# Editing a minibinder against a FixH family protein

The target is a FixH family protein from Peribacillus loiseleuriae.

Target sequence: MSKKIVLGVLISMMLVACQGKAQPEGEEVSSQLIPLTAVIKTEGVMESGTEMKLAVSVMQGSKTIEDADDVVFEVRRAGQDERKMLPAEYMAKGDYSSRYTFEEAGKYYVVVHVTANGLHVMPEKAIKIASK

Starting binder: DEDEEEELVRRFLDYFYNNVREEFRYYKRYGEEEEYQRRYFKLFRYQLRRLQRADPRLRELLREIWRRFQEELEQ

This is the structural model for those sequences.
Amino acid sequence: MSKKIVLGVLISMMLVACQGKAQPEGEEVSSQLIPLTAVIKTEGVMESGTEMKLAVSVMQGSKTIEDADDVVFEVRRAGQDERKMLPAEYMAKGDYSSRYTFEEAGKYYVVVHVTANGLHVMPEKAIKIASK
Amino acid sequence: DEDEEEELVRRFLDYFYNNVREEFRYYKRYGEEEEYQRRYFKLFRYQLRRLQRADPRLRELLREIWRRFQEELEQ
């Protein structure tokens, strides 16, 4: 069940070995070790039949990513397999968005696919859409 | 500080490997393993090669991670 424990042990052992005899290429390596971060925002009235905005803020460290290669929202209702793919448009300051009207009340999962700078992330956010 | 650099490397490798594993599991849930490989396999390989160039001391570590990752993806 916990494959994460095995990976953590292996990485720690290998990192100790990498402390070896050579100086690291410090600044260049450090600047290249920054994860891509995408945070989903939902804006507007969260009721069925009302258009709302699905947005994501994309960053690498403190740097906003204004030129992501691809940003697509994926929306599905809990308990269903059908997924809707919604390409997003760049807005400003690392924010990307798409507009969507949820036609039925219920619990939904929103995943955003972001590809930038040779990295890909797909965070998920659960939202609840109320009856109008 | 070497301890800080080791921590950064460890954190990034944990982030990267775990992130790709979770993404693959998501695509696998929908029977889309081949699409994941087609779209993102090159990105994963690119990142490992880039890290190798930036810090040659990571070469054997990254080869082992790549080998294990290929085995997991091809399951």

All structures and binding changes here are computer predictions, not measurements.

## Around target R83 and H120

Would you expect E32->D to loosen the binder's hold, given that its E32 forms a salt bridge with target R83? Yes, the predicted hold loosens greatly. D32 makes no lasting contact, the binder shifts, and its Y40 loses a hydrogen bond to target H120. Aspartate keeps the charge but is one carbon shorter, probably too short to reach.

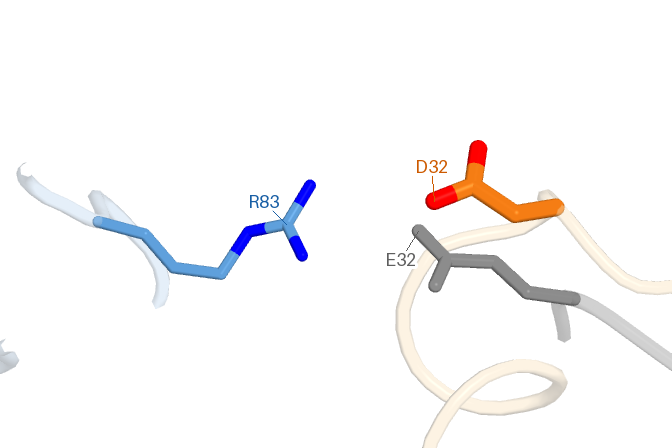
E32->D beside target R83, with the old side chain gray, the new one orange and target residues blue. These views use one predicted model apiece and draw its polar contacts as dashes; a bond that most other predictions lack is treated as absent in the text.

Binder V9 rests on target L33, N19 hydrogen-bonds to the backbone of target H120, and Y27 lies against target H113 and M122. Would V9->L/N19->V/Y27->M hold more firmly? No, far less firmly in the prediction, which cannot place the binder reliably. Valine's side chain cannot hydrogen-bond and methionine lacks a ring, but no edit can be singled out.

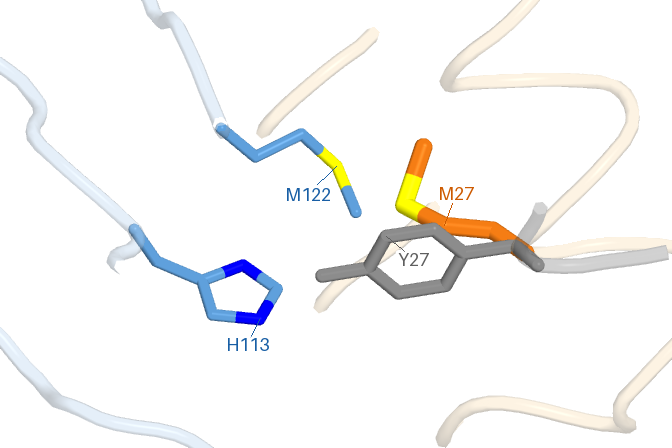
Y27->M near target H113 and M122, overlaid on the earlier pose.

Would E23->N/Y40->F/R57->A hurt the grip? Binder E23 and Y40 both hydrogen-bond to target H120, E23 also touches target M122, and R57 has no regular partner. No, the predicted grip improves, and this becomes the working design.

N23 bonds to the backbone of target H120 and still touches M122, while F40 and A57 make no lasting contact. In the adjusted pose, binder Y27 gives up touching target H113 and bonds to H120, binder R39 bonds to target T115, and binder Y15 reaches target L119. This rearranged network may explain the gain, though the three edits share the credit.

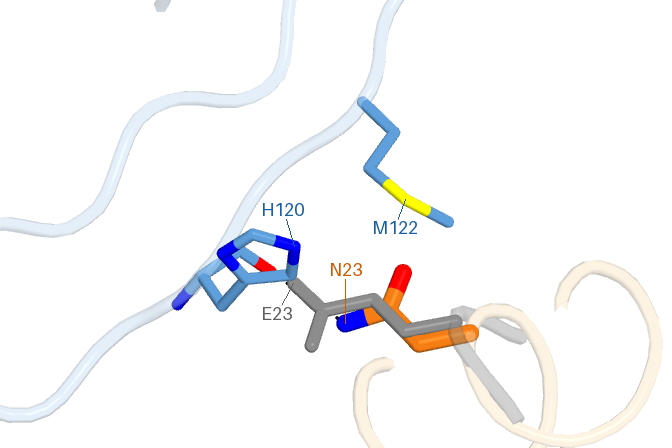
E23->N with target H120 and M122, the old binder overlaid on the new pose.

## Along the binder's second helix

Does E35->W, at a binder position with no regular target contact, weaken or strengthen binding? It weakens predicted binding. W35 finds no partner either. The binder moves, its Y26 gaining contacts with target R83 and H113 while its L43 leaves target H120. The bulky ring may disturb the fit indirectly.

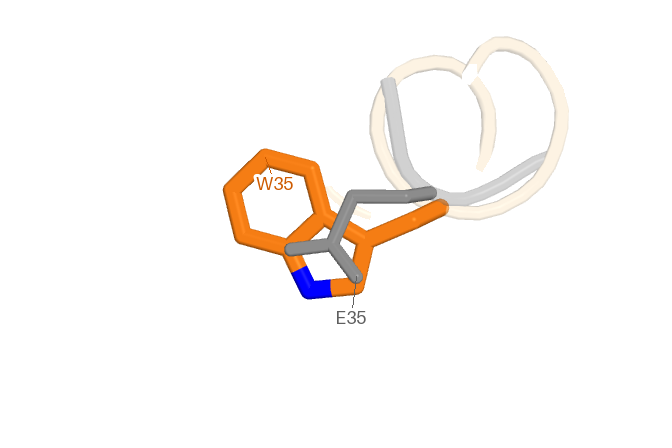
E35->W, with no target residue near enough to draw.

Binder E5 touches target V29 and lies near the like-charged target E25, binder L48 touches target M14, and binder E74 is free. Does E5->W/L48->Q/E74->M help or hurt? It hurts the prediction badly, leaving no dependable pose. Polar glutamine may suit the methionine poorly, but the edits are not separated.

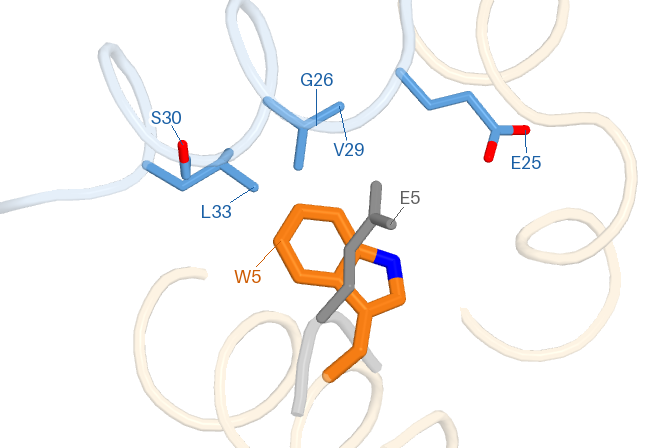
E5->W near target E25, V29 and L33, overlaid on the earlier pose.

Would you expect E32->D to loosen the hold of this working design, whose E32 still pairs with target R83? Yes, the modelled hold is much looser, and the binder's placement becomes uncertain. The new bonds around target H120 apparently cannot make up for a shorter acid.

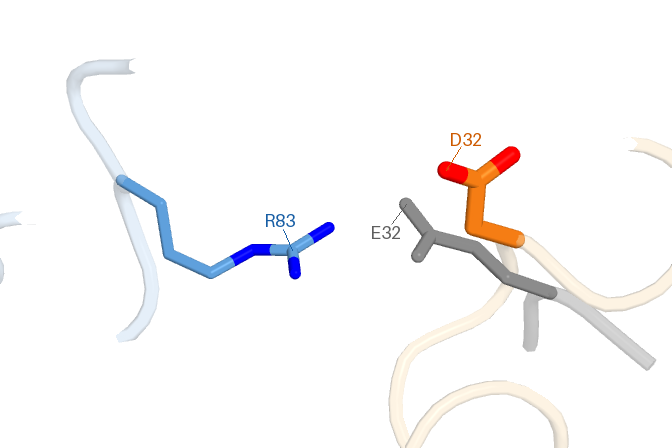
E32->D beside target R83, overlaid on the earlier pose.

Binder L43 nestles against target G118, L119 and H120. Would L43->F hold more firmly? No, it is predicted to hold far less firmly. F43 touches target T115, G118 and H120 but not L119, and binder R39 stops leaning on H120. A rigid ring is probably too large for a spot that leucine fills.

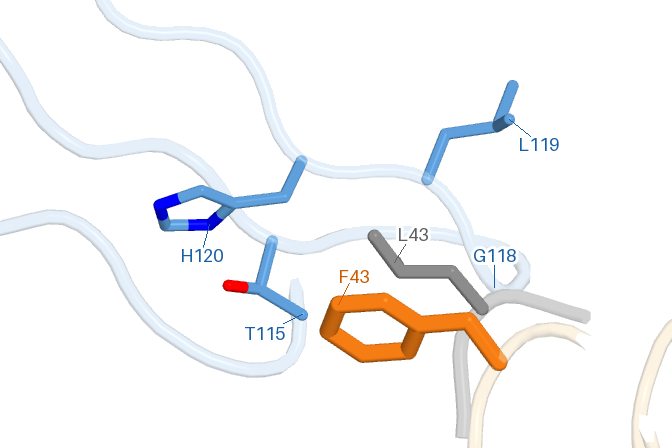
L43->F among target T115, G118, L119 and H120.

Would R49->M hurt the grip, when binder R49 only grazes target M14? Yes, predicted binding weakens. M49 has no lasting contact, and the binder settles differently. So faint a lost contact hardly explains the result.

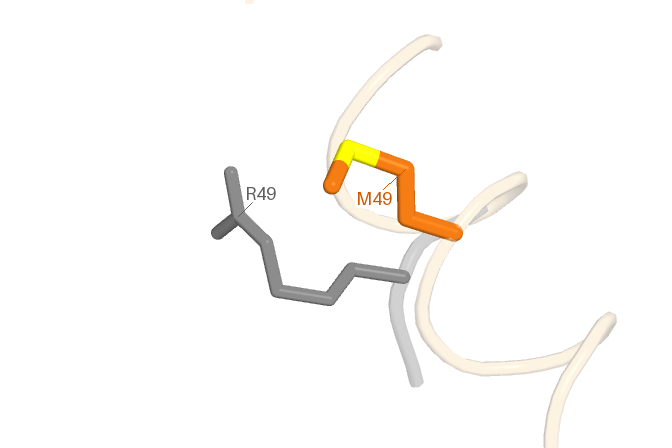
R49->M, with no target residue near enough to draw.

Binder Q52, in the loop after this helix, touches target C18. Does Q52->R weaken or strengthen binding? It strengthens predicted binding, and the edit joins the working design. The binder repositions, yet R52 has no regular partner, so the contacts leave the gain unexplained.

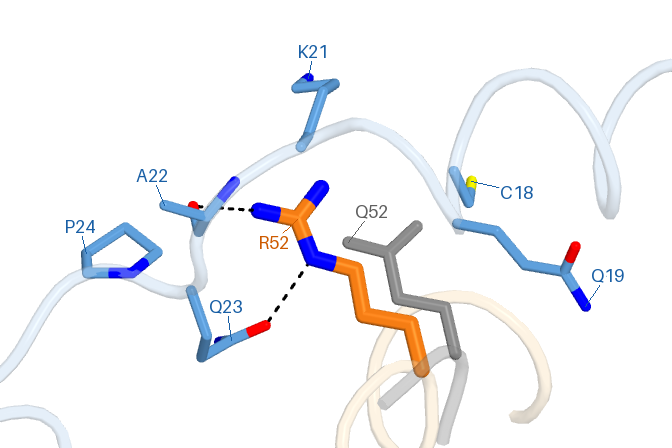
Q52->R near target C18, Q19, K21 and Q23.

Does R39->Q/Y46->S/R52->I help or hurt? Binder R39 bonds to target T115 and leans on H120, binder Y46 covers target N117 and G118, and binder R52 is free. It hurts predicted binding greatly. Q39 and S46 lose their contacts, I52 touches target C18, and binder R50 loses its bond to the backbone of target Q32. The shorter side chains at 39 and 46 plausibly fall short of the target, though neither is tested alone.

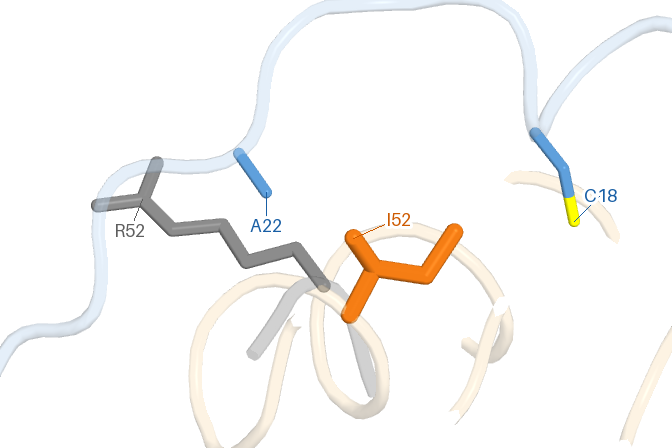
R52->I near target C18 and A22.

Would you expect E35->W to loosen the hold now that the binder carries R52, with E35 still unpartnered? Yes, and the predicted loss is large. W35 again makes no lasting contact, although the binder moves and its Y27 reaches target H113. The contacts give no clear cause.

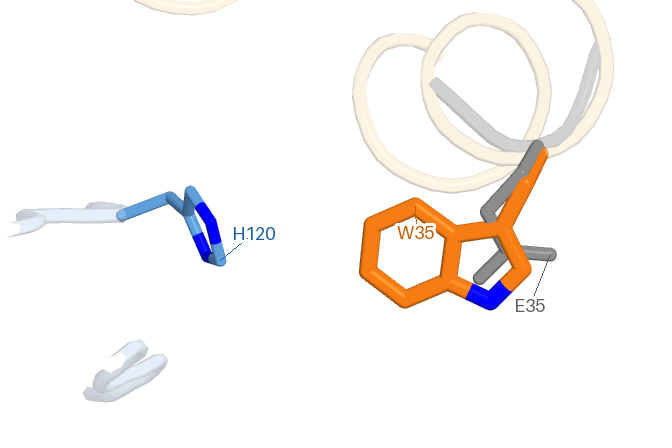
E35->W near target H120.

## Near target Q32 and L33

Binder E5 has no regular contact in the current working design. Would E5->L hold more firmly? No, less firmly in the model. L5 only brushes target L33, while binder Y26 stops resting against target E74. The added hydrophobic group seems to bury too little to offset the shift.

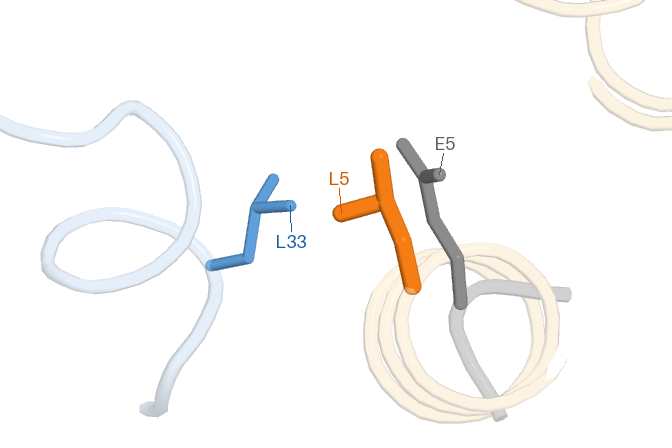
E5->L beside target L33.

Binder Y46 covers target N117 and G118, Q47 hydrogen-bonds to that glycine's backbone, and W66 has no regular partner. Would Y46->Q/Q47->M/W66->I hurt the grip? Yes, predicted binding weakens sharply. Q46 only skims target G118, M47 touches target L119, and I66 touches target I11. Binder R50 also loses its bond to the backbone of target Q32. New nonpolar contacts apparently do not repay the lost ring and hydrogen bonds, though the blame cannot be divided.

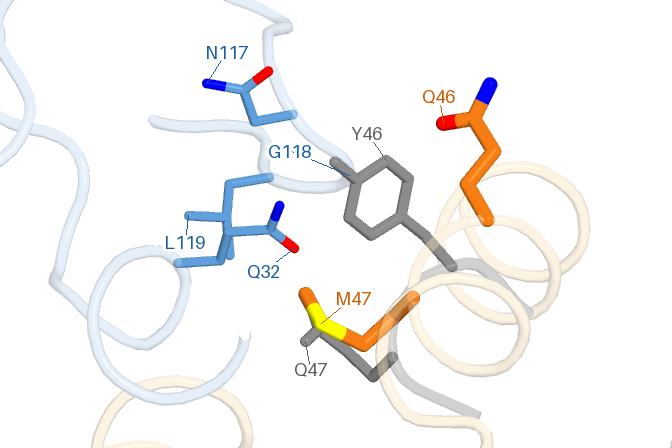
Y46->Q and Q47->M with target Q32, N117, G118 and L119.

Does E32->D weaken or strengthen this working design, where binder E32 again bridges to target R83? It weakens predicted binding severely, and no trustworthy pose emerges. Reach again looks like the problem.

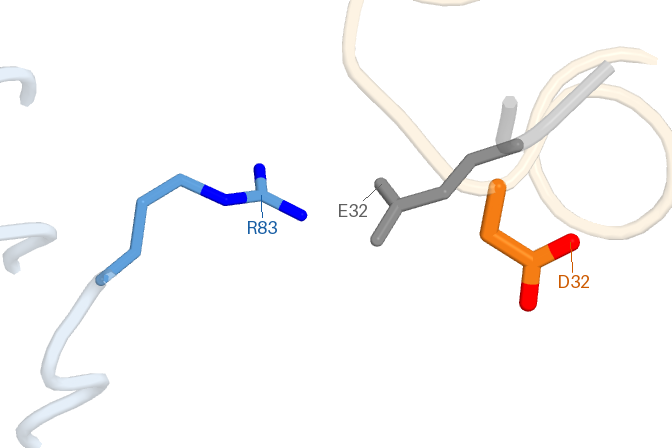
E32->D beside target R83, overlaid on the earlier pose.

Binder R50 hydrogen-bonds to the backbones of target Q32 and N117. Does R50->N help or hurt? It helps predicted binding and is carried into the working design.

N50 bonds to target Q32. Binder Y46 now touches and bonds to that glutamine too, and binder Q47 bonds to the backbone of target N117, although binder Y30 loses its bond to target R76. The compact amide may make room for its neighbours to take over the long arginine's work.

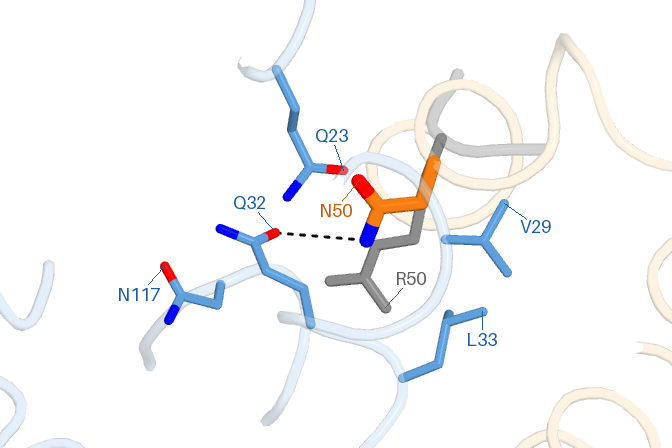
R50->N near target Q32, L33 and N117.

Would you expect L8->R to loosen the hold, given that binder L8 rests on target L33? No, the predicted hold is about the same, and the working design keeps L8. R8 brushes target S30 and L33. Its carbon chain may partly stand in for leucine.

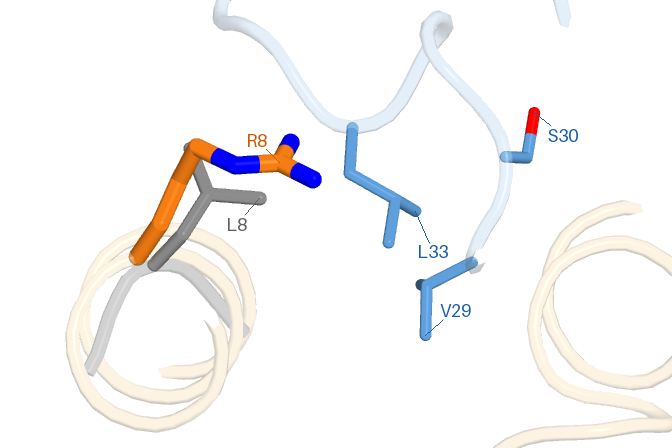
L8->R near target V29, S30 and L33.

## The target's first helix and the R83 edge

Binder F41 lies against target L10 and M14, binder R63 grazes target L15, and binder E33 is free. Would E33->N/F41->M/R63->D hold more firmly? No, less firmly by prediction. None of the new residues keeps a contact, and the binder takes a different pose. Losing the ring against this hydrophobic helix could matter, as could the changed charges.

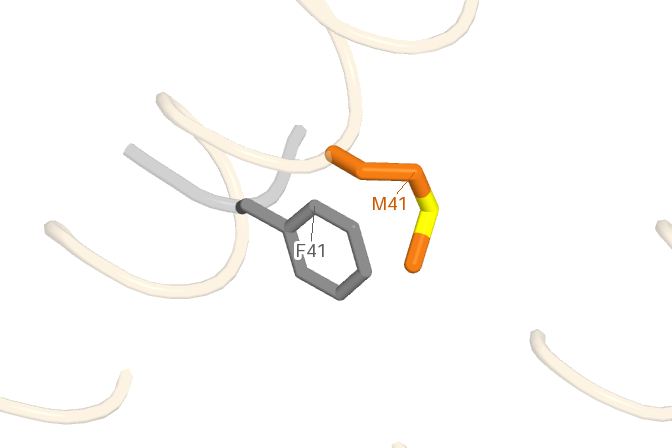
F41->M, with no target residue near enough to draw.

Would E32->D/Y36->M/R67->E hurt the grip? Binder E32 pairs with target R83, binder Y36 skims target H120, and binder R67 has no regular partner. Yes, predicted binding falls steeply. None of the three replacements holds a contact, and binder Y46 stops lying against target Q32. Judging by earlier designs, D32 could account for the loss by itself.

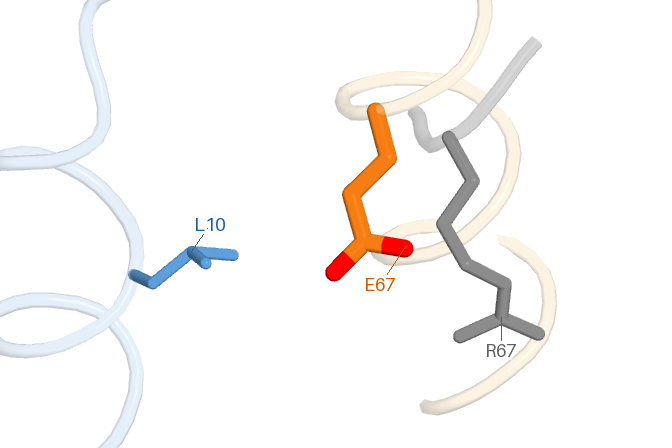
R67->E near target L10.

Does E32->D alone weaken or strengthen the N50 working design, whose E32 retains its bridge to target R83? It greatly weakens predicted binding, and the model cannot settle on a pose. The result is the same on every working design, which suggests that charge is of little use here without glutamate's length.

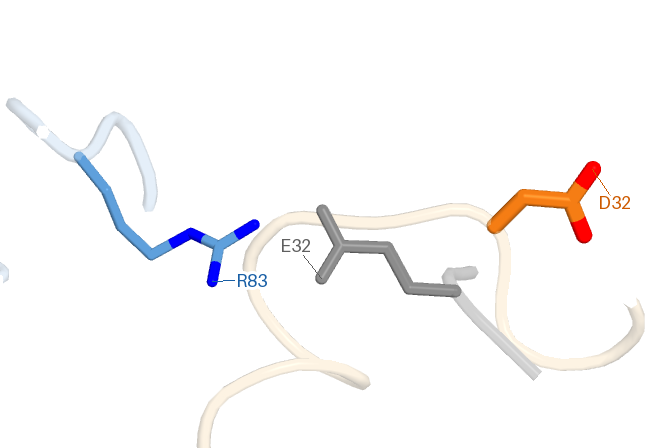
E32->D beside target R83, overlaid on the earlier pose.

## What the target asks of a binder

The best design carries E23->N/Y40->F/R50->N/Q52->R/R57->A. It is predicted to bind far better than the starting binder, with a confidently modelled interface.

Final binder: DEDEEEELVRRFLDYFYNNVRENFRYYKRYGEEEEYQRRFFKLFRYQLRNLRRADPALRELLREIWRRFQEELEQ

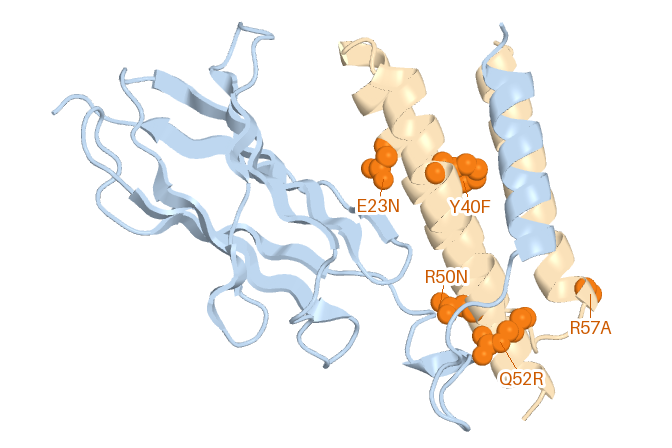
The final complex, target pale blue and binder pale orange, with side chains that differ from the start as orange spheres.

The predictions most clearly favor glutamate at binder 32, long enough to reach target R83, and leucine over phenylalanine at binder 43, against target G118, L119 and H120.

Along the target's backbone from N117 to H120, they favor amides that can hydrogen-bond: binder N19, N23 and Q47. Binder R39 reaches target T115, while binder Y26 and Y27 flank target M122 and bond to target E74, H113 and H120. These roles rest on modelled contacts and combined edits. At target Q32, an isolated edit supports asparagine at binder 50, alongside Y46.

Hydrophobic side chains complete the modelled interface. Binder F12, Y15 and F16 cover target L33 to P35 and L119, while binder F41, F44, W66 and L73 meet the target's first helix. Binder position 8 tolerates leucine or arginine, and arginine is favored at 49 and 52 for reasons the contacts do not reveal.

The predictions argue against shortening binder E32, enlarging L43, and placing tryptophan at 35 or leucine at 5, where neither finds much target surface. Replacing binder R39 or Y46 also calls for caution, although both are changed only alongside other edits.